# Editing a helical minibinder against an Activator of Hsp90 ATPase 1 family protein

An arginine stands out between two nearby phenylalanines in a loop of the target, an Activator of Hsp90 ATPase 1 family protein from Prosthecochloris. The sequence used may represent a single domain.

Target sequence: MEEIRTEMIIPARQETVWKVLTNFPLYREWNPVIPEVSGDLGVGRTLEIQIRFPLLPPVRIETHVMMVKPGESFCWKGHMFSGRFVEGFHFFELQSKGPDRTLFVNREVFSGILSGPALVPLARMLQDGYERMNLGLRNYIESGVSH

Starting 74-residue minibinder: MSRRERRRARAERDMQRVAREYQIDISRLEAELEELERRGEGGSPAAREVERALDAEAILFVRYVAYAYYYLNN

Predicted structure:
């Protein structure tokens, strides 16, 4: 089982970050990798997301909400191709690190057949994308918090 | 635009075109599998052949995307 994990300190309180993270209609303002999310954030509910990575046409997939800890984290599960091929549990997690300091953990745990050295560049692409997502979140919050 | 930037832009367009061809092939195989399932043949030998082809094509597509990403960043 392979994990892609990225982290970033966001200069805001945890509840401020949570409100942005769960305000799906505004994802297009900050999230270059997942510019569209529609549906309700509730365990057992589905979300339709649009994913954008370099070299790929935009892809719209259905995800299933697996876990919600209000104010702290949520997880959704998605897959591409056949259901046994690429399946990922994507976790969005927040931890307070002090006043106006929140650790944002953006990670995905993969299951399925994809493994081996030929997939290292794919893992790099995903990591780079998640880092861009994290930076987008921080920049968006900094632009709204500082003024 | 510099010569290096033009070369990179062309390579990116070419690679996106190849990636799209993979996605078209995968979509065709997915549609074939859906048709077999609609006819009640979802567990048949024909459906298993399509699943194997879909898995093989998906592997090639993922490997191509990984290669293209590496090439453009090195």

Binder helix 1 initially lay against target loop residues L55 and P57, while helix 2 reached the F81–F85 loop and the helix bearing L122 and M125. Each trial edited the best design so far, called the template, and was compared with it. All structures and binding changes came from a computational model's assessment of each variant's interface, not from measurement.

## Trial 1: V62P

V62P replaced a helix 2 valine that rested against target F81 and L122. The edit was predicted to be deleterious, and no reliable pose emerged. Proline lacks a backbone amide hydrogen and probably disturbed the helix.

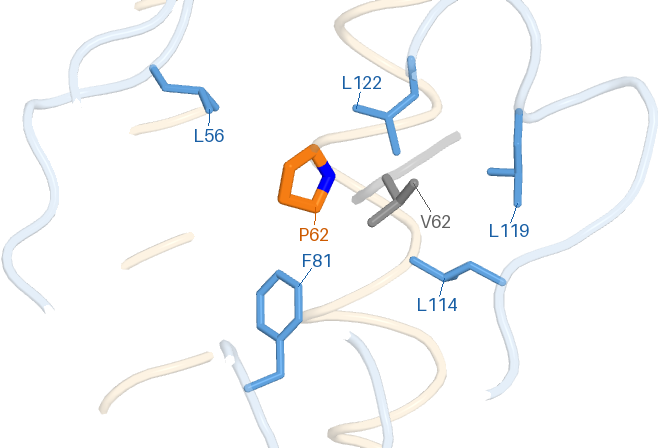
V62P laid onto the template's pose near target F81 and L122, with the old side chain gray, the new orange and target residues blue. Dashes in these pictures mark polar contacts in a single prediction; the text counts only contacts that most of the models share.

## Trial 2: D55L/F61K

D55L/F61K altered helix 2, where D55 formed a salt bridge with target R84 and F61 touched target L56 and F81. The pair was predicted to be deleterious. The binder could not be placed confidently. Lysine may have suited the nonpolar patch poorly, but the edits were not separated.

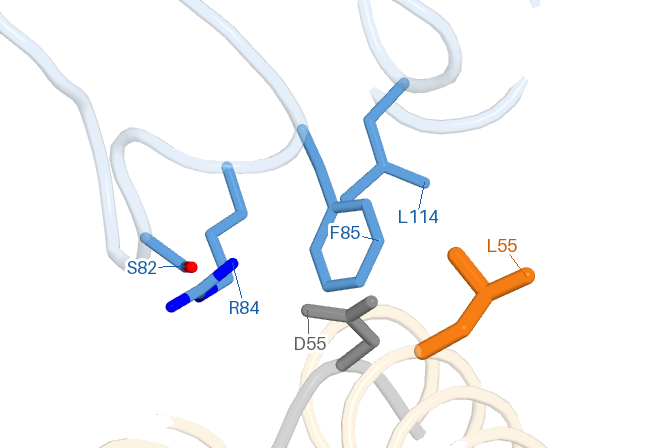
D55L near target R84 and F85.

## Trial 3: Q16I/V62S

Q16I/V62S changed a helix 1 glutamine touching target L55 and the valine contacting target F81 and L122. The predicted effect was neutral, and the template was retained. In a shifted pose, I16 met target P57, while S62 touched P121 and L122 and hydrogen-bonded to the A118 backbone. Gains elsewhere, including binder I26 against target F85, may have offset losses such as the salt bridge to R84.

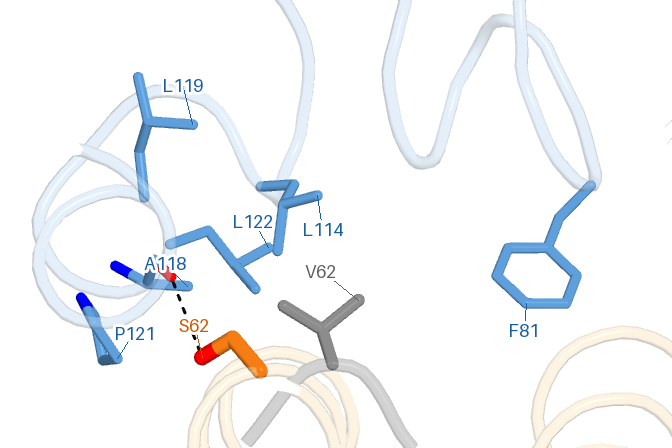
V62S near target A118, P121 and L122.

## Trial 4: E12F

E12F put an aromatic ring in place of a helix 1 glutamate lying against target L55. It was predicted to be neutral and was not kept. The pose was uncertain, so contacts offered no explanation.

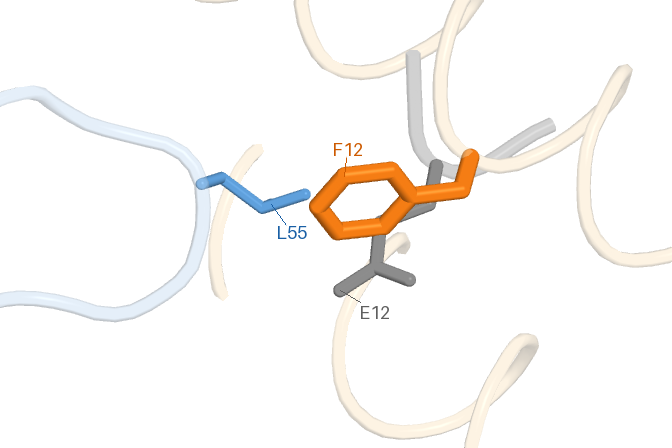
E12F beside target L55.

## Trial 5: D55I

D55I removed the helix 2 aspartate paired with target R84. Predicted to be beneficial, it entered the template. I55 and binder L54 now contacted target F85, in place of binder A58 and I59. Target R84 found new partners on helix 1, lying against L33 and forming a salt bridge with E37. Isoleucine probably suited the F85 ring, while the arginine's charge was satisfied elsewhere.

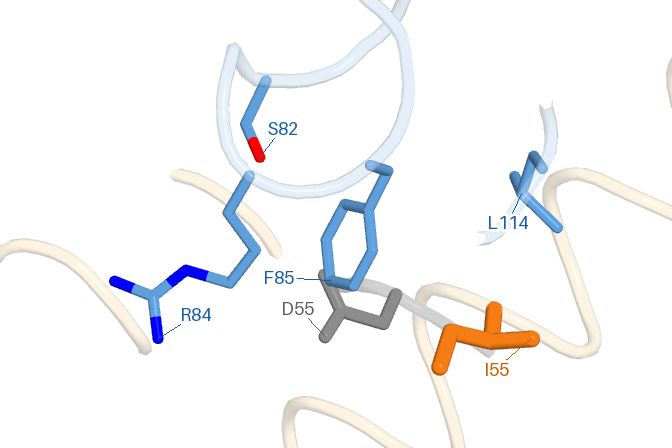
D55I near target R84 and F85.

## Trial 6: E51Y/L54K

In helix 2, E51Y/L54K replaced a glutamate without a consistent target contact and the leucine against target F85. The combination was predicted to be strongly deleterious and gave no dependable pose. Placing a charge beside F85 and the positive R84 was a plausible cause, although E51Y may have contributed.

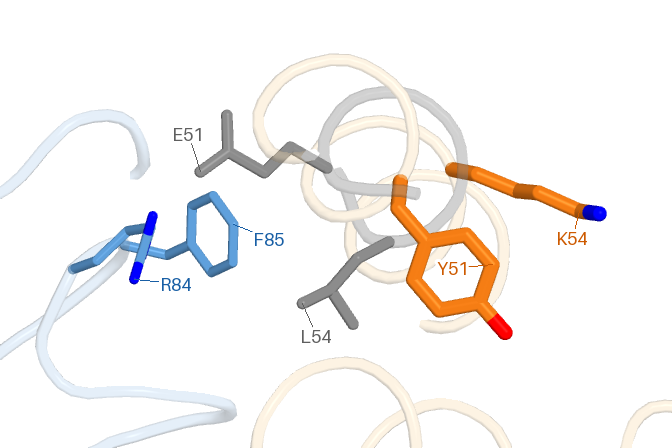
E51Y/L54K laid onto the template's pose near target R84 and F85.

## Trial 7: R20K

R20K exchanged a helix 1 arginine that grazed target P57. The prediction was neutral, leaving the template unchanged. Binder K20 and Q23 settled against P57, and V65 against target L56. These two long, positive side chains appeared interchangeable at position 20.

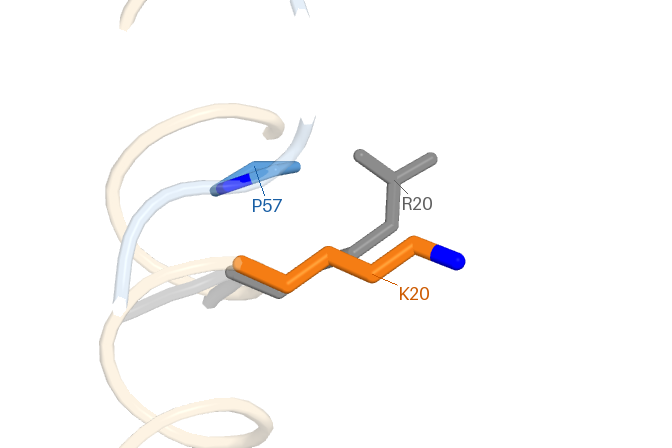
R20K beside target P57.

## Trial 8: M15G/A58Y

M15G/A58Y changed two marginal contacts, helix 1 M15 with target L55 and helix 2 A58 with target L114. Together the edits were predicted to be beneficial, and both were carried forward. G15 remained peripheral, whereas Y58 reached target F81, F85 and L114. Binder Q16 gained target L56, and Q23 gained P57 and F81. The tyrosine probably filled space that alanine left open, though its contribution was not isolated.

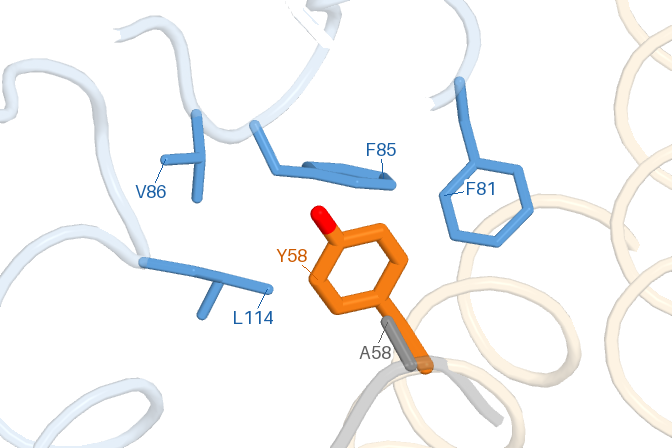
A58Y among target F81, F85, V86 and L114.

## Trial 9: R20Y/V65I

R20Y/V65I replaced the arginine now resting on target P57 and a helix 2 valine touching target L56, L122 and M125. A deleterious effect was predicted. I65 kept the same partners, but Y20 only brushed P57. Binder I26 lost target F81, and binder E30 lost a hydrogen bond to the target S82 backbone. Either edit might have displaced helix 1.

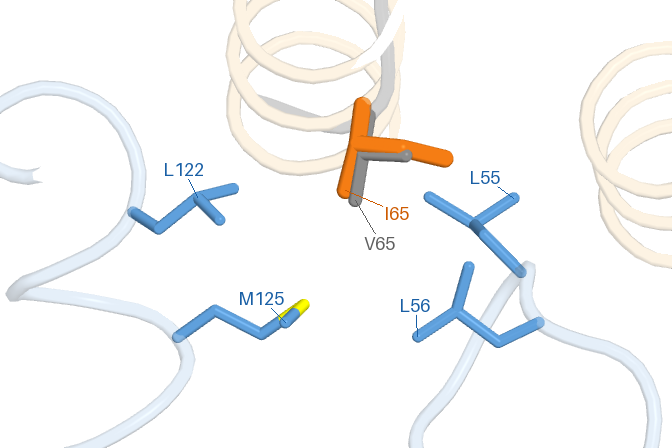
V65I near target L56, L122 and M125.

## Trial 10: V62P

V62P was applied to the current template, where the valine contacted target P121 and L122. It was predicted to be strongly deleterious. No trustworthy pose was found, again consistent with proline distorting helix 2.

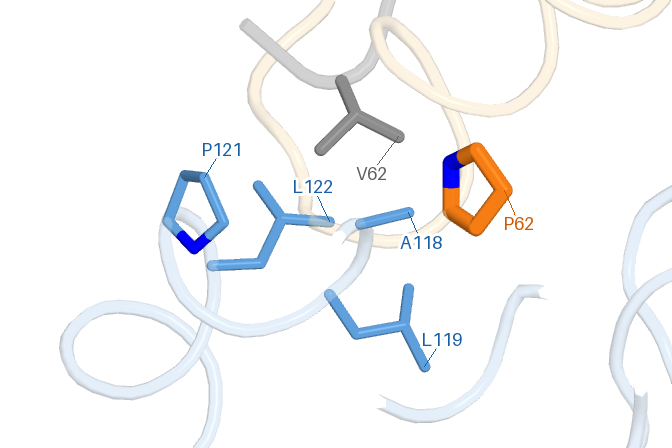
V62P laid onto the template's pose near target P121 and L122.

## Trial 11: E12I

E12I replaced the glutamate that now skimmed target P54 and L55. The edit was predicted to be deleterious. I12 retained only a faint contact with L55, a small difference that did not explain the outcome.

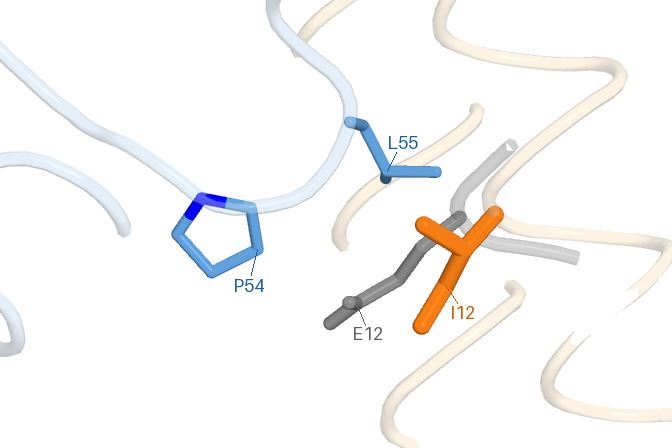
E12I beside target P54 and L55.

## Trial 12: Y69R

Y69R changed a helix 2 tyrosine that touched target P54, L55, R124, M125 and D128 and hydrogen-bonded to D128. The predicted effect was strongly deleterious, with no reliable placement of the binder. Although arginine can pair with aspartate, it probably could not replace the ring's packing and may have been repelled by R124.

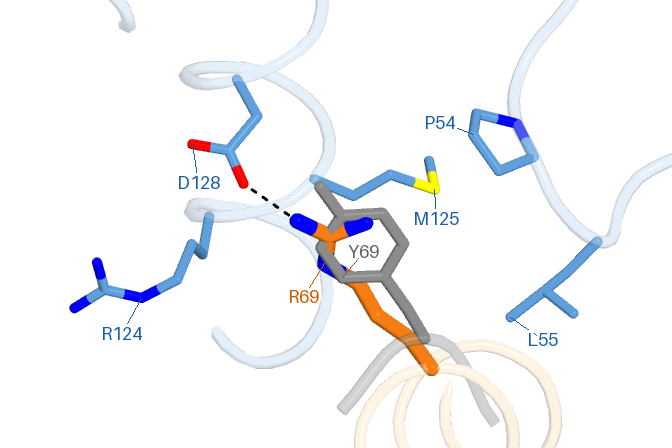
Y69R among target L55, R124, M125 and D128.

## Trial 13: Q16V/Y58R

Q16V/Y58R edited both helices. Q16 lay along target L55–P57, with hydrogen bonds to the L55 and L56 backbone, and Y58 contacted target F81, F85 and L114. This pair was predicted to be strongly deleterious, and its pose was unresolved. Charge among the aromatic rings, valine's poor helix propensity or lost hydrogen bonding could each have contributed.

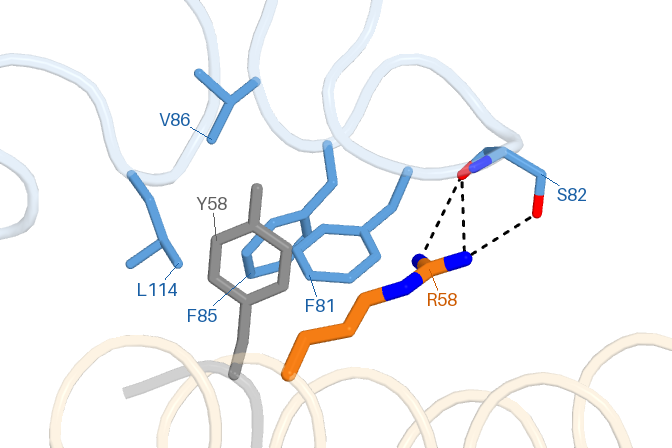
Y58R among target F81, F85 and L114.

## Trial 14: F61I

F61I replaced the helix 2 ring that met target L56 and F81. It was predicted to be strongly deleterious and yielded no credible pose. Hydrophobicity alone seemed insufficient here, since isoleucine lacks phenylalanine's reach and flat face.

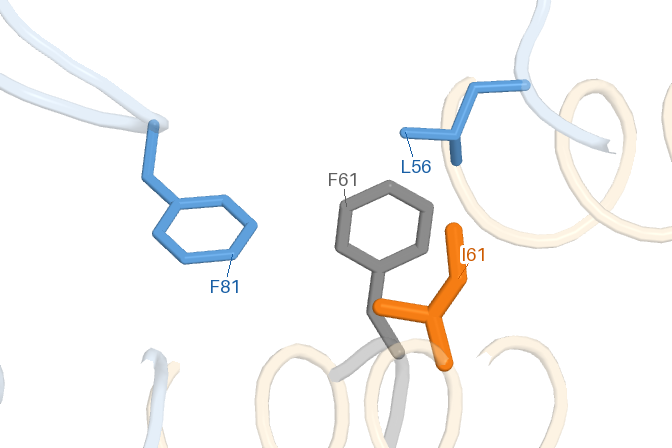
F61I beside target L56 and F81.

## Trial 15: Q16F

Q16F exchanged the glutamine that contacted target L55–P57 and hydrogen-bonded to that loop's backbone. The change was predicted to be deleterious. F16 touched target L55–P58 without those hydrogen bonds, while binder R20 and Q23 lost P57 and binder F61 lost L56. The bulky ring may have held the loop away from them.

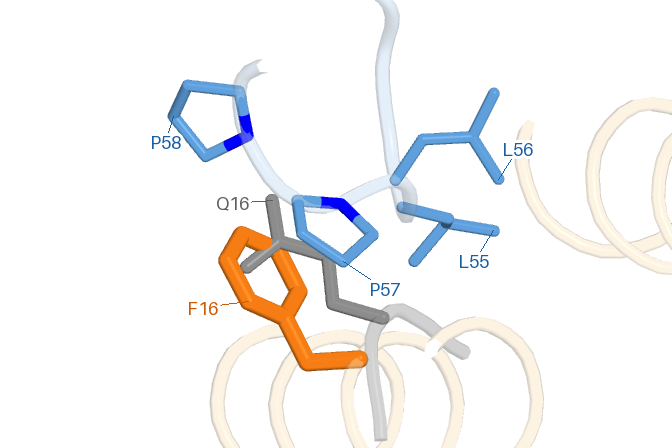
Q16F along target L55, L56, P57 and P58.

## Trial 16: A19S

A19S added a hydroxyl to a helix 1 alanine in light contact with target L55–P57. It was predicted to be beneficial and joined the template. S19 hydrogen-bonded to the L55 backbone and rested against L56, although binder V62 lost target P121. Serine probably secured the loop without crowding it.

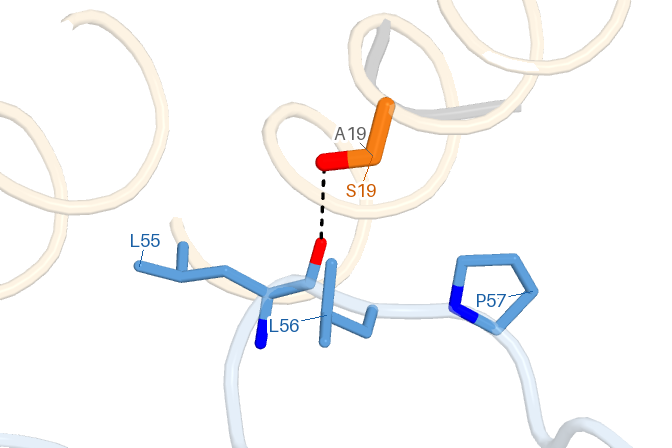
A19S beside target L55, L56 and P57.

## Trial 17: E37Q

E37Q removed the charge from the helix 1 glutamate paired with target R84. The model predicted a deleterious effect. Q37 only grazed R84, binder Q23 and I26 lost target F81, and binder E30 lost its bond to the target S82 backbone. The salt bridge had apparently helped hold helix 1 against this loop.

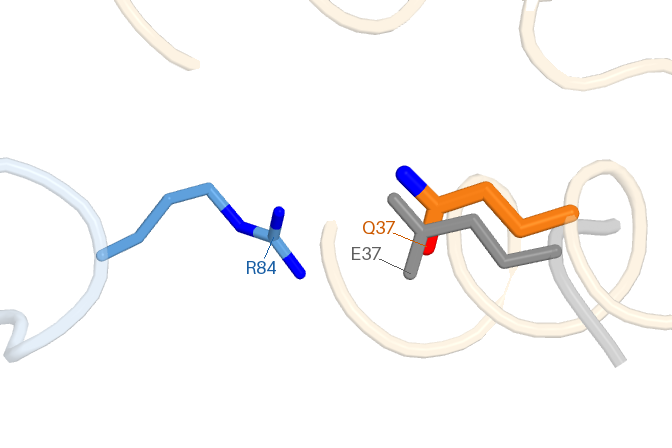
E37Q beside target R84.

## Trial 18: Q23M

Q23M replaced a helix 1 glutamine touching target P57 and F81. The edit was predicted to be beneficial and was kept. M23 retained both partners, while binder V62 regained target P121 and Y58 lost a contact with target V86. A nonpolar chain of similar length likely matched the proline and phenylalanine better than an amide did.

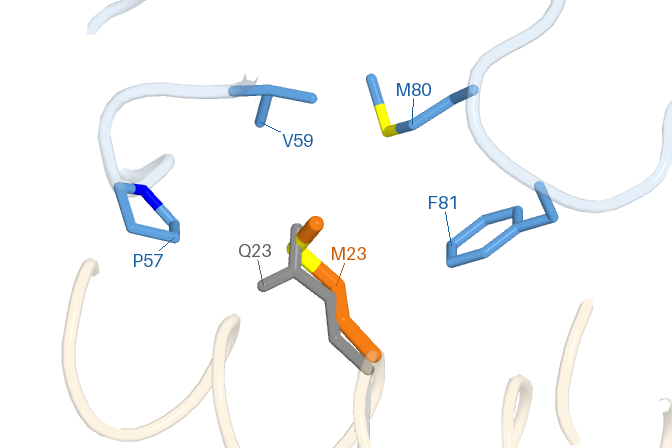
Q23M among target P57, V59, M80 and F81.

## The resulting design and the target's preferences

The best design carried M15G/A19S/Q23M/D55I/A58Y. Its predicted binding was far better than the starting design's, and its interface was modelled with confidence.

Final sequence: MSRRERRRARAERDGQRVSREYMIDISRLEAELEELERRGEGGSPAAREVERALIAEYILFVRYVAYAYYYLNN

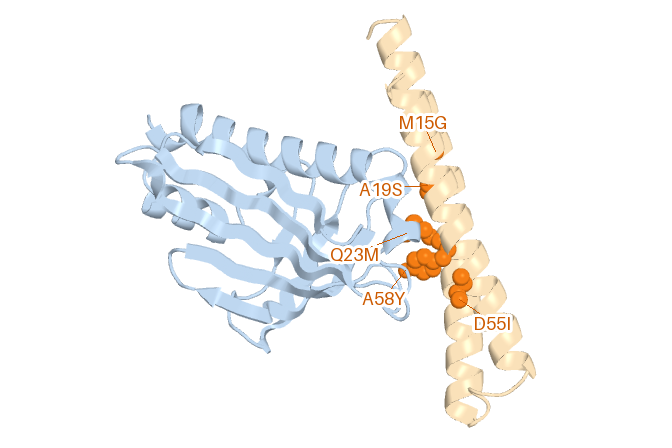
The final complex, with the target pale blue, the binder pale orange and side chains that differ from the start as orange spheres.

The predictions favored a largely nonpolar face on binder helix 2. Aromatic rings suited position 61, against target L56 and F81, and position 69, where tyrosine also hydrogen-bonded to target D128. Tyrosine at 58 and leucine at 54 appeared useful, though both were tested only in paired edits. Isoleucine at 55 covered target F85, and valines at 62 and 65 met target L122.

On helix 1, the predictions favored glutamine at 16 and a small hydrogen-bonding serine at 19 along the target's L55 loop, methionine at 23 against target P57 and F81, and a negative charge at 37 facing target R84. They disfavored proline at 62, phenylalanine at 16, isoleucine at 12 or 61, and arginine at 69. Positive charges at 54, 58 and 61 also appeared best avoided, although each was introduced alongside another edit.